# Antibody Fv variants against Geobacillus FbpA

Target, Fur-regulated basic protein FbpA from Geobacillus: MMEGTKMGSLYRYFQKSEVEREMKRHNAIQQLRQMGINEFKGQRIDEFDYEELKWILAVERAKRDE

Starting binder, numbered sequentially along each chain: VH: QVQLVQSGAEVKKPGASVKVSCKASGYTFFIYYIHWVRQAPGQGLEWMGYISGFSGATNYHQNFKDRVTMTRDTSISTAYMELSRLRSDDTAVYYCARPIEYYLPRGKFDPWGQGTTVTVSS VL: DIVMSQSPSSLSASVGDRVTITCKSSQSLYDIFKQKDALAWYQQKPGKSPKLLIYWYSTLQSGVPDRFSGSGSGTDFTLTISSLQPEDFATYYCQQYLFGYTFGQGTKLEIK

This is the structural model for those sequences.
Amino acid sequence: MMEGTKMGSLYRYFQKSEVEREMKRHNAIQQLRQMGINEFKGQRIDEFDYEELKWILAVERAKRDE
Amino acid sequence: QVQLVQSGAEVKKPGASVKVSCKASGYTFFIYYIHWVRQAPGQGLEWMGYISGFSGATNYHQNFKDRVTMTRDTSISTAYMELSRLRSDDTAVYYCARPIEYYLPRGKFDPWGQGTTVTVSS
Amino acid sequence: DIVMSQSPSSLSASVGDRVTITCKSSQSLYDIFKQKDALAWYQQKPGKSPKLLIYWYSTLQSGVPDRFSGSGSGTDFTLTISSLQPEDFATYYCQQYLFGYTFGQGTKLEIK
């Protein structure tokens, strides 16, 4: 029982990691919205995953020519 | 097992509001979106909107955005859909549904709730 | 909104028949990131909620019999049941999830 919370700690760690991943995605969405971008190729930006949003950010920043 | 259980049938008069609940179990509620889809008697499926379990952010179909409010309570793993200013053509079965992928709203819905019949009549 | 048109609206068939149901979208459903068409198929029996059969146009959902298959590309999609079973009599819906969420009007499959 001295290590009985080990599974609980791993579960809590995985939940924290999932929350952090969603926070990154949310931040990318907000950055695009701050640039006035709410859609990409007809699809709402809140419907893309984080890797897709990083790509969209790169593309939209390049269009603005920095 | 992953499950969505909805509140019971409702009978309403025109002009009233209805609030349908959708309680999730068997999975981590806040990392998934919940969608709402309705089906009028003898008709097809009509998408109404979604809510993020994580942030509570919503996306409503234009046909409903002036009358629908979607909320959730993460402490009890429950999503809600409220439709106001009811009309007789709002008579339908209302479903909640979850995308198969977490953190993304993209519909590929499994599971669905059992449905909530809302009848709007004088 | 993308319009999803199914055909036929209904059909009658016998157990053991090969059945095809088509779905046409008003614009391409190709997702450039996923490199797949964003289309799903559902089965619905009377009084029951829909059941997911196929997603990403051709990927079979877990637990769905392999007599169900999906094909197509761009705007034209087909659900095929290779050998119809008694439990397959239902209404079938296609659904796009690239530009919002739109269902076809349904195809009712009845026993002959």

All structures and binding effects here are computed predictions rather than measurements.

## Trial 1: VH L104→K

Problem: Would you keep the VH L104→K variant or drop it?

Solution: Drop it; predicted binding suffers greatly. In the parent, the best design so far, this CDR-H3 leucine rests against target D49. Lysine might seem a natural partner for aspartate, but the variant cannot be placed reliably, so contacts cannot explain the loss.

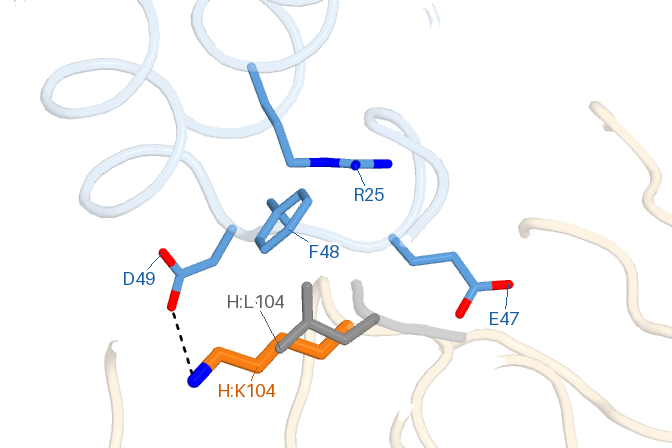
VH L104→K near target R25, E47, F48 and D49, with the old side chain gray, the new one orange and target residues blue. Throughout, dashed lines are the polar contacts of just the one model drawn; the description keeps to bonds found in a majority of the models.

## Trial 2: VH Y33→D / VH F54→Y / VL L98→N

Problem: If the binder carried these edits, would its predicted binding get stronger?

Solution: No, it is predicted to weaken instead. In the parent, VH Y33 hydrogen-bonds to target R25, VH F54 lies against target V19, E22 and M23, and VL L98 grazes target Q43. The variant's placement is uncertain, and no single edit can be blamed.

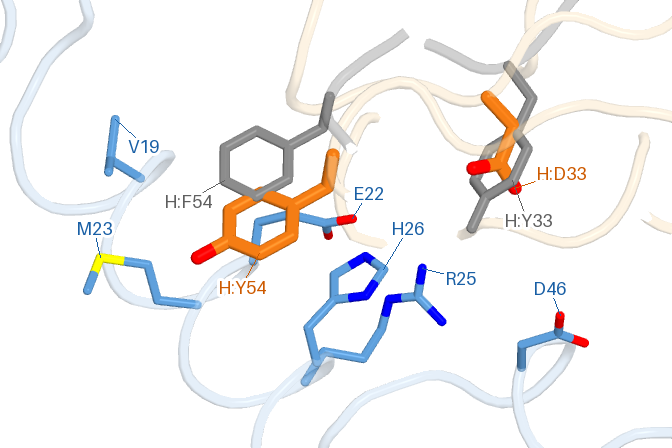
VH Y33→D / VH F54→Y near target V19, E22, M23 and R25.

## Trial 3: VH L104→T

Problem: With VH L104→T, does the modelled binder become less sticky toward the target?

Solution: No, it is predicted to become much stickier, and this variant is the new parent. Leucine's contact with target D49 gives way to a hydrogen bond with the target E47 backbone, suggesting that a small hydroxyl-bearing side chain suits this spot. Elsewhere, VH I31 settles against target V19 and E22, while VH Y103 loses its hydrogen bonds to the backbone of target E18 and V19.

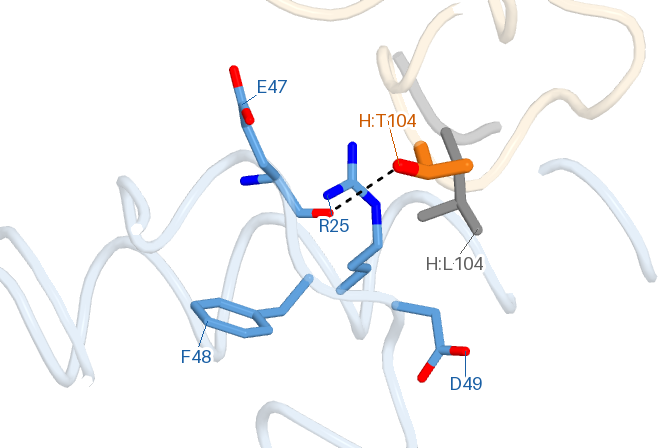
VH L104→T near target R25, E47, F48 and D49.

## Trial 4: VH P105→H / VL F33→K

Problem: Would you expect this pair to loosen the binder's hold?

Solution: Yes, the predicted hold loosens sharply. The parent's VH P105 sits against target D46 and E47, while VL F33, in CDR-L1, nestles among target F40, F48, E52, W55 and I56. Lysine plausibly suits that largely hydrophobic patch poorly, but with two edits and no dependable bound structure, the cause stays open.

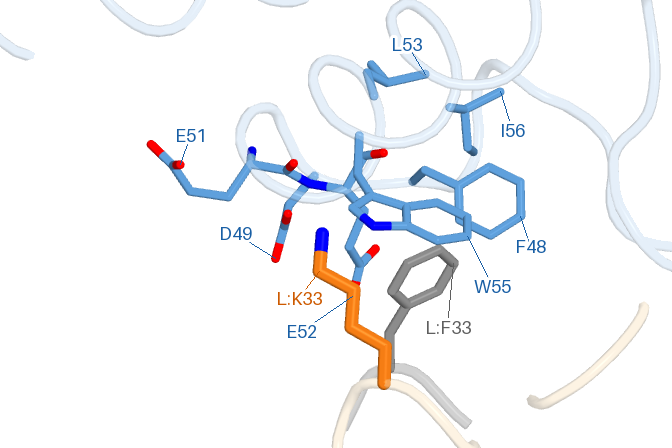
VL F33→K, laid onto the parent's pose, near target F48, E52, W55 and I56.

## Trial 5: VH R106→H / VL L98→I / VL F99→M

Problem: Would you keep this variant or drop it?

Solution: Drop it; computed binding suffers badly. VH H106 keeps arginine's contact with target E47 and adds a hydrogen bond to its backbone. In CDR-L3, however, VL I98 loses leucine's backbone hydrogen bond to target Q43, and VL M99 touches target G42 but no longer Q43. VH N59 also loses its bond to target R44. These losses may together outweigh the gain.

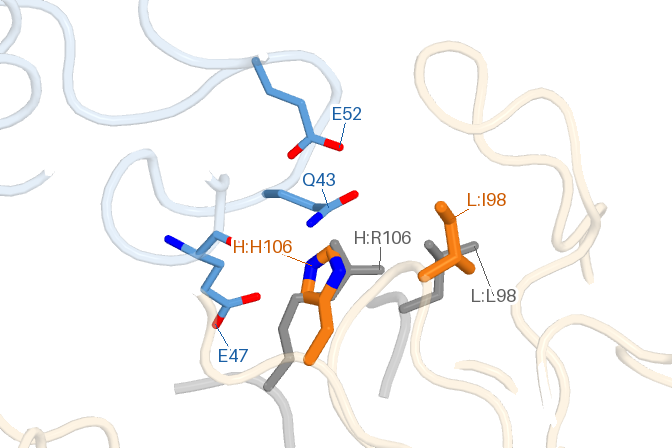
VH R106→H / VL L98→I near target Q43, E47 and E52.

## Trial 6: VL I32→D / VL Y101→R

Problem: If the binder carried this pair, would its predicted binding get stronger?

Solution: Yes, it is predicted to strengthen, and both edits join the parent. VL I32 merely leans on target K41, whereas aspartate forms a salt bridge with it. In CDR-L3, VL R101 replaces tyrosine's hydrogen bond and packing with a salt bridge to target E47. Matching opposite charges probably helps, though this trial cannot divide the credit.

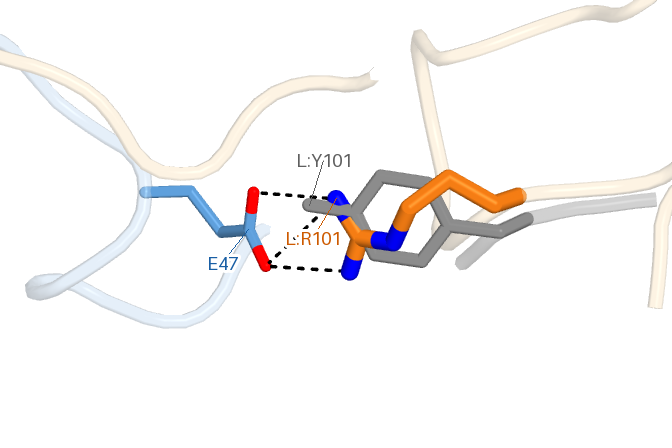
VL Y101→R beside target E47.

## Trial 7: VH Y33→T / VL F33→K

Problem: With these edits, does the modelled binder become less sticky?

Solution: Yes, it is predicted to be less sticky. In CDR-H1, VH T33 loses tyrosine's hydrogen bond and packing with target R25. VL K33 only brushes target E52, abandoning the hydrophobic patch that phenylalanine covers. VH T104 also loses its bond to the target E47 backbone. Either missing ring could be responsible.

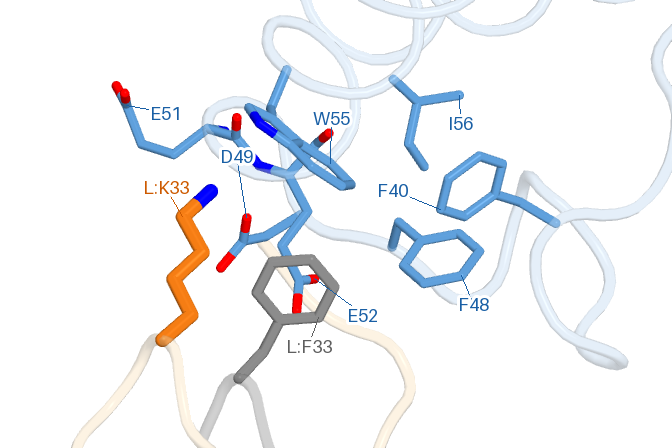
VL F33→K near target F40, F48, E52, W55 and I56.

## Trial 8: VL D32→I

Problem: Would you expect VL D32→I to loosen the binder's hold?

Solution: Yes, the predicted hold loosens, so aspartate stays. Restoring isoleucine removes the salt bridge to target K41 and leaves no lasting contact in its place. This single reversal shows that VL D32 contributes in its own right, probably through that charge pair.

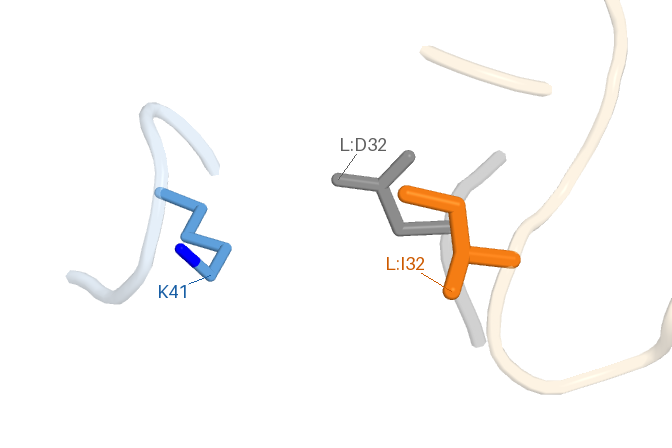
VL D32→I beside target K41.

## Trial 9: VH S55→R / VH Y102→R / VH P105→A

Problem: Is this variant one to keep or to drop?

Solution: Drop it; predicted binding falls steeply. VH R55 hydrogen-bonds to target H26, which serine only skims. VH R102 gives up tyrosine's packing against target E18, and VH A105 loses proline's contact with target D46 while gaining a backbone-to-backbone hydrogen bond with target E47. Several packing contacts elsewhere also go. Lost packing and a floppier CDR-H3 may matter, but the contacts do not clearly explain so large a fall.

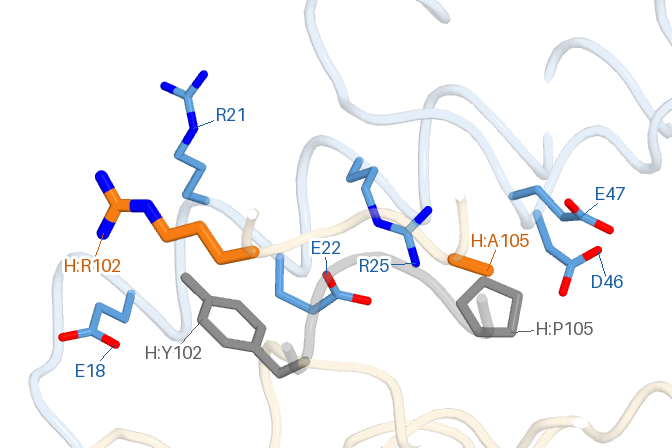
VH Y102→R / VH P105→A near target E18, R21, D46 and E47.

## Trial 10: VH F30→L / VH A57→E / VH K108→G

Problem: Would carrying these edits make predicted binding stronger?

Solution: Yes, modelled binding gets stronger, and this variant becomes the parent. VH L30 fits against target V19, which phenylalanine hardly reaches. In CDR-H2, where alanine has no stable contact, VH E57 forms a salt bridge with target R33, despite lying near negatively charged target D46. VH position 108 has no steady partner before or after, while VH T28 gains a hydrogen bond to target E18. The new contacts plausibly help, but no edit is isolated.

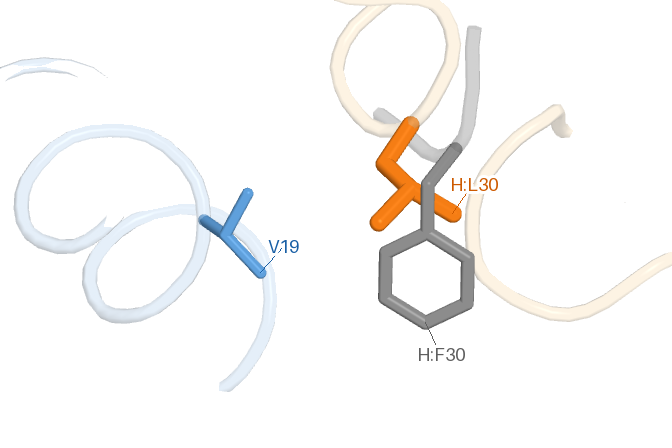
VH F30→L beside target V19.

## Trial 11: VH I31→W

Problem: With VH I31→W, does the modelled binder become less sticky?

Solution: Yes, predicted stickiness drops. Tryptophan touches target E18 and V19 just as isoleucine does, but its CDR-H1 neighbours lose out. VH T28 loses its hydrogen bond to target E18, VH L30 its packing against target V19, and VH Y33 its packing against target R25. The bulky ring may crowd the loop.

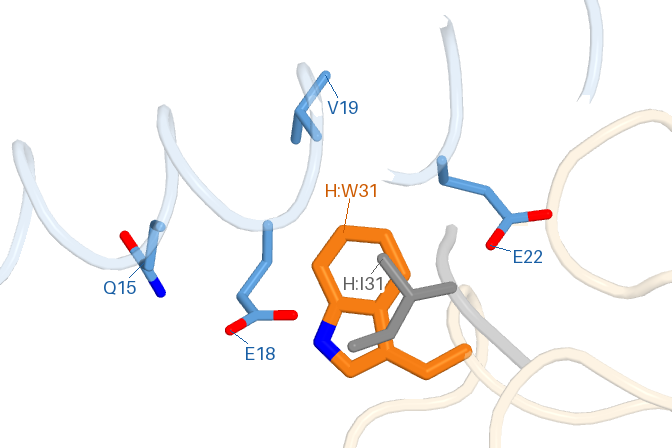
VH I31→W near target Q15, E18, V19 and E22.

## Trial 12: VH P105→N

Problem: Would you expect VH P105→N to loosen the binder's hold?

Solution: Yes, the computed hold loosens. Asparagine keeps proline's contact with target E47 but not D46. VH Y50 trades its contacts with target E47 for a hydrogen bond to target R44, which loses its bond to the VH T58 backbone. Proline's rigid ring probably supplies both packing and loop shape, consistent with the losses in the histidine and alanine variants.

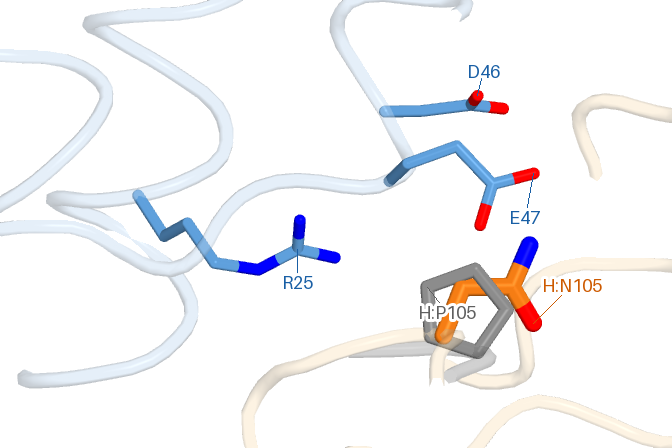
VH P105→N near target R25, D46 and E47.

## Trial 13: VH T28→I / VL T59→S / VL F99→L

Problem: Would you keep these edits or drop them?

Solution: Either way; predicted binding hardly shifts, and the parent stays. VH I28 still touches target Q15 and swaps threonine's hydrogen bond to target E18 for packing. VH Y103 gains a bond to that glutamate, perhaps compensating. VL L99 retains contact with target Q43 but not G42, and VL position 59 makes no stable contact in either form.

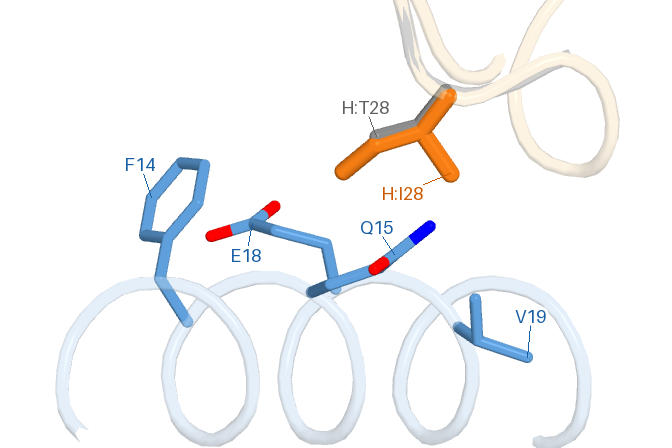
VH T28→I near target F14, Q15, E18 and V19.

## Trial 14: VH E57→D / VL D31→E / VL F33→H

Problem: If the binder carried these edits, would its predicted binding get stronger?

Solution: No, it is predicted to stay about the same, so the parent stands. VH D57 preserves the salt bridge to target R33. VL E31 adds a hydrogen bond to target Q43 but remains near the like charge of target E52. VL H33 keeps contact with target F48, E52 and W55 while losing F40 and I56. Its flat ring may partly substitute for phenylalanine, although gains and losses could be cancelling.

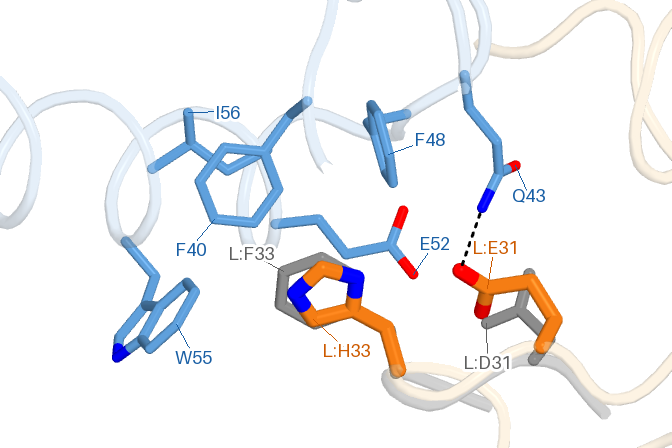
VL D31→E / VL F33→H near target Q43, F48, E52 and W55.

## Trial 15: VL F99→Y

Problem: With VL F99→Y, does the modelled binder become less sticky?

Solution: No, it is predicted to be about equally sticky, and phenylalanine stays. Both rings lie against target G42 and Q43. The added hydroxyl finds no hydrogen-bond partner on the target, which may explain why it matters so little.

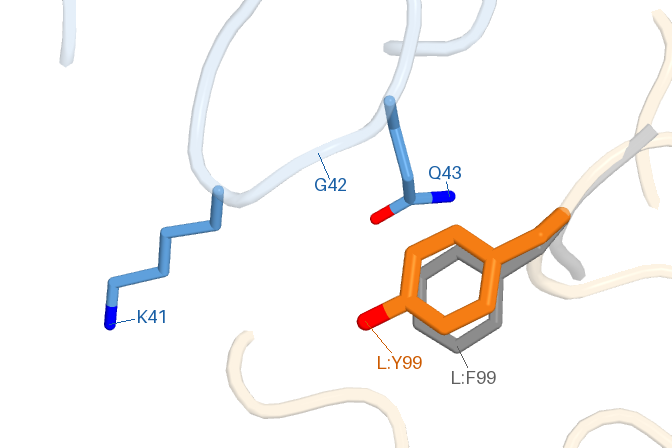
VL F99→Y near target K41, G42 and Q43.

## Trial 16: VH E57→Q

Problem: Would you expect VH E57→Q to loosen the binder's hold?

Solution: No, the predicted hold is essentially unchanged, and glutamate stays. Glutamine replaces the salt bridge to target R33 with a hydrogen bond and removes the like charge near target D46. Reduced attraction and relieved repulsion may balance.

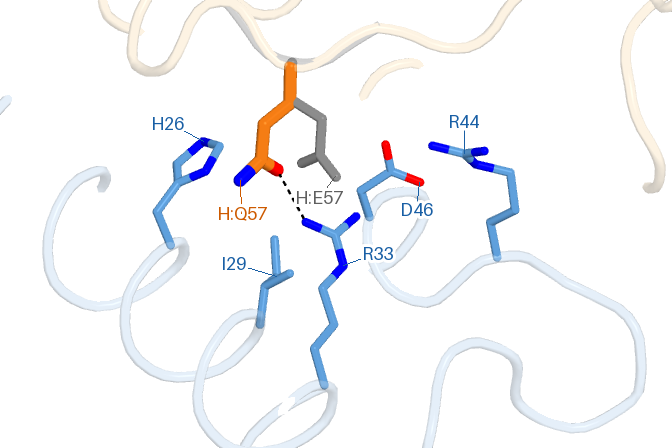
VH E57→Q near target H26, R33, R44 and D46.

## Trial 17: VH Y33→A / VH P105→K / VL R101→W

Problem: Would you keep this variant or drop it?

Solution: Drop it; predicted binding suffers. VH A33 loses tyrosine's contacts with target R25 and D46. VH K105 forms a salt bridge with target D46, where proline only packs, but brings positive charge close to target R25. VL W101 touches target E47 without arginine's salt bridge. The new charge pair apparently cannot repay the combined costs.

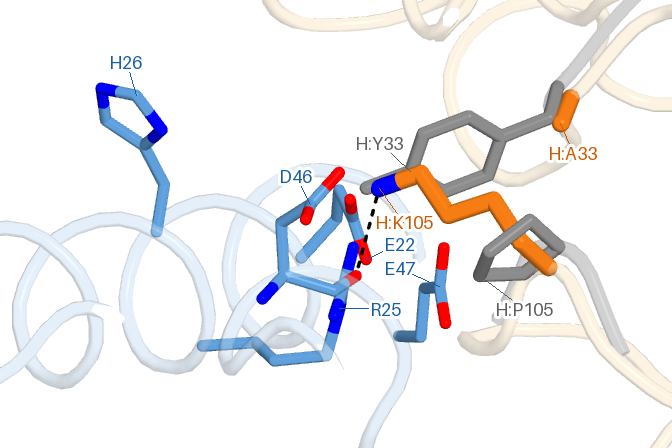
VH Y33→A / VH P105→K near target R25, D46 and E47.

## The final design

The best design overall comes from trial 10 and is predicted to bind far better than the start. It carries VH F30→L / VH A57→E / VH L104→T / VH K108→G / VL I32→D / VL Y101→R.

Final sequence: VH: QVQLVQSGAEVKKPGASVKVSCKASGYTFLIYYIHWVRQAPGQGLEWMGYISGFSGETNYHQNFKDRVTMTRDTSISTAYMELSRLRSDDTAVYYCARPIEYYTPRGGFDPWGQGTTVTVSS VL: DIVMSQSPSSLSASVGDRVTITCKSSQSLYDDFKQKDALAWYQQKPGKSPKLLIYWYSTLQSGVPDRFSGSGSGTDFTLTISSLQPEDFATYYCQQYLFGRTFGQGTKLEIK

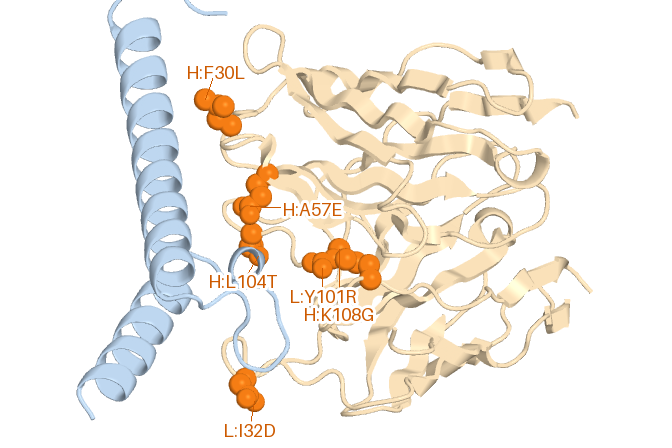
The final complex, with the target pale blue, the binder pale orange and side chains that differ from the start as orange spheres.

## What this target wants

Around target D46 and E47, the predictions favor a small hydrogen-bonding threonine at VH 104 and a rigid proline at VH 105. Opposite target K41, they favor an acidic residue at VL 32. Single edits support each of these choices.

Combined edits suggest, less firmly, a preference for arginine at VL 101 facing target E47, tyrosine at VH 33 against target R25, and a flat ring at VL 33 on the patch around target F48 and W55. Near target V19, the predictions lean toward medium aliphatic side chains at VH 30 and 31. They tolerate glutamate, aspartate or glutamine at VH 57 opposite target R33, and phenylalanine, tyrosine or leucine at VL 99.

The predictions disfavor lysine at VH 104, tryptophan at VH 31 and replacing VH P105, as well as combinations that remove VH Y33 or put lysine at VL 33. They tend to reward a new polar contact when the surrounding packing largely survives.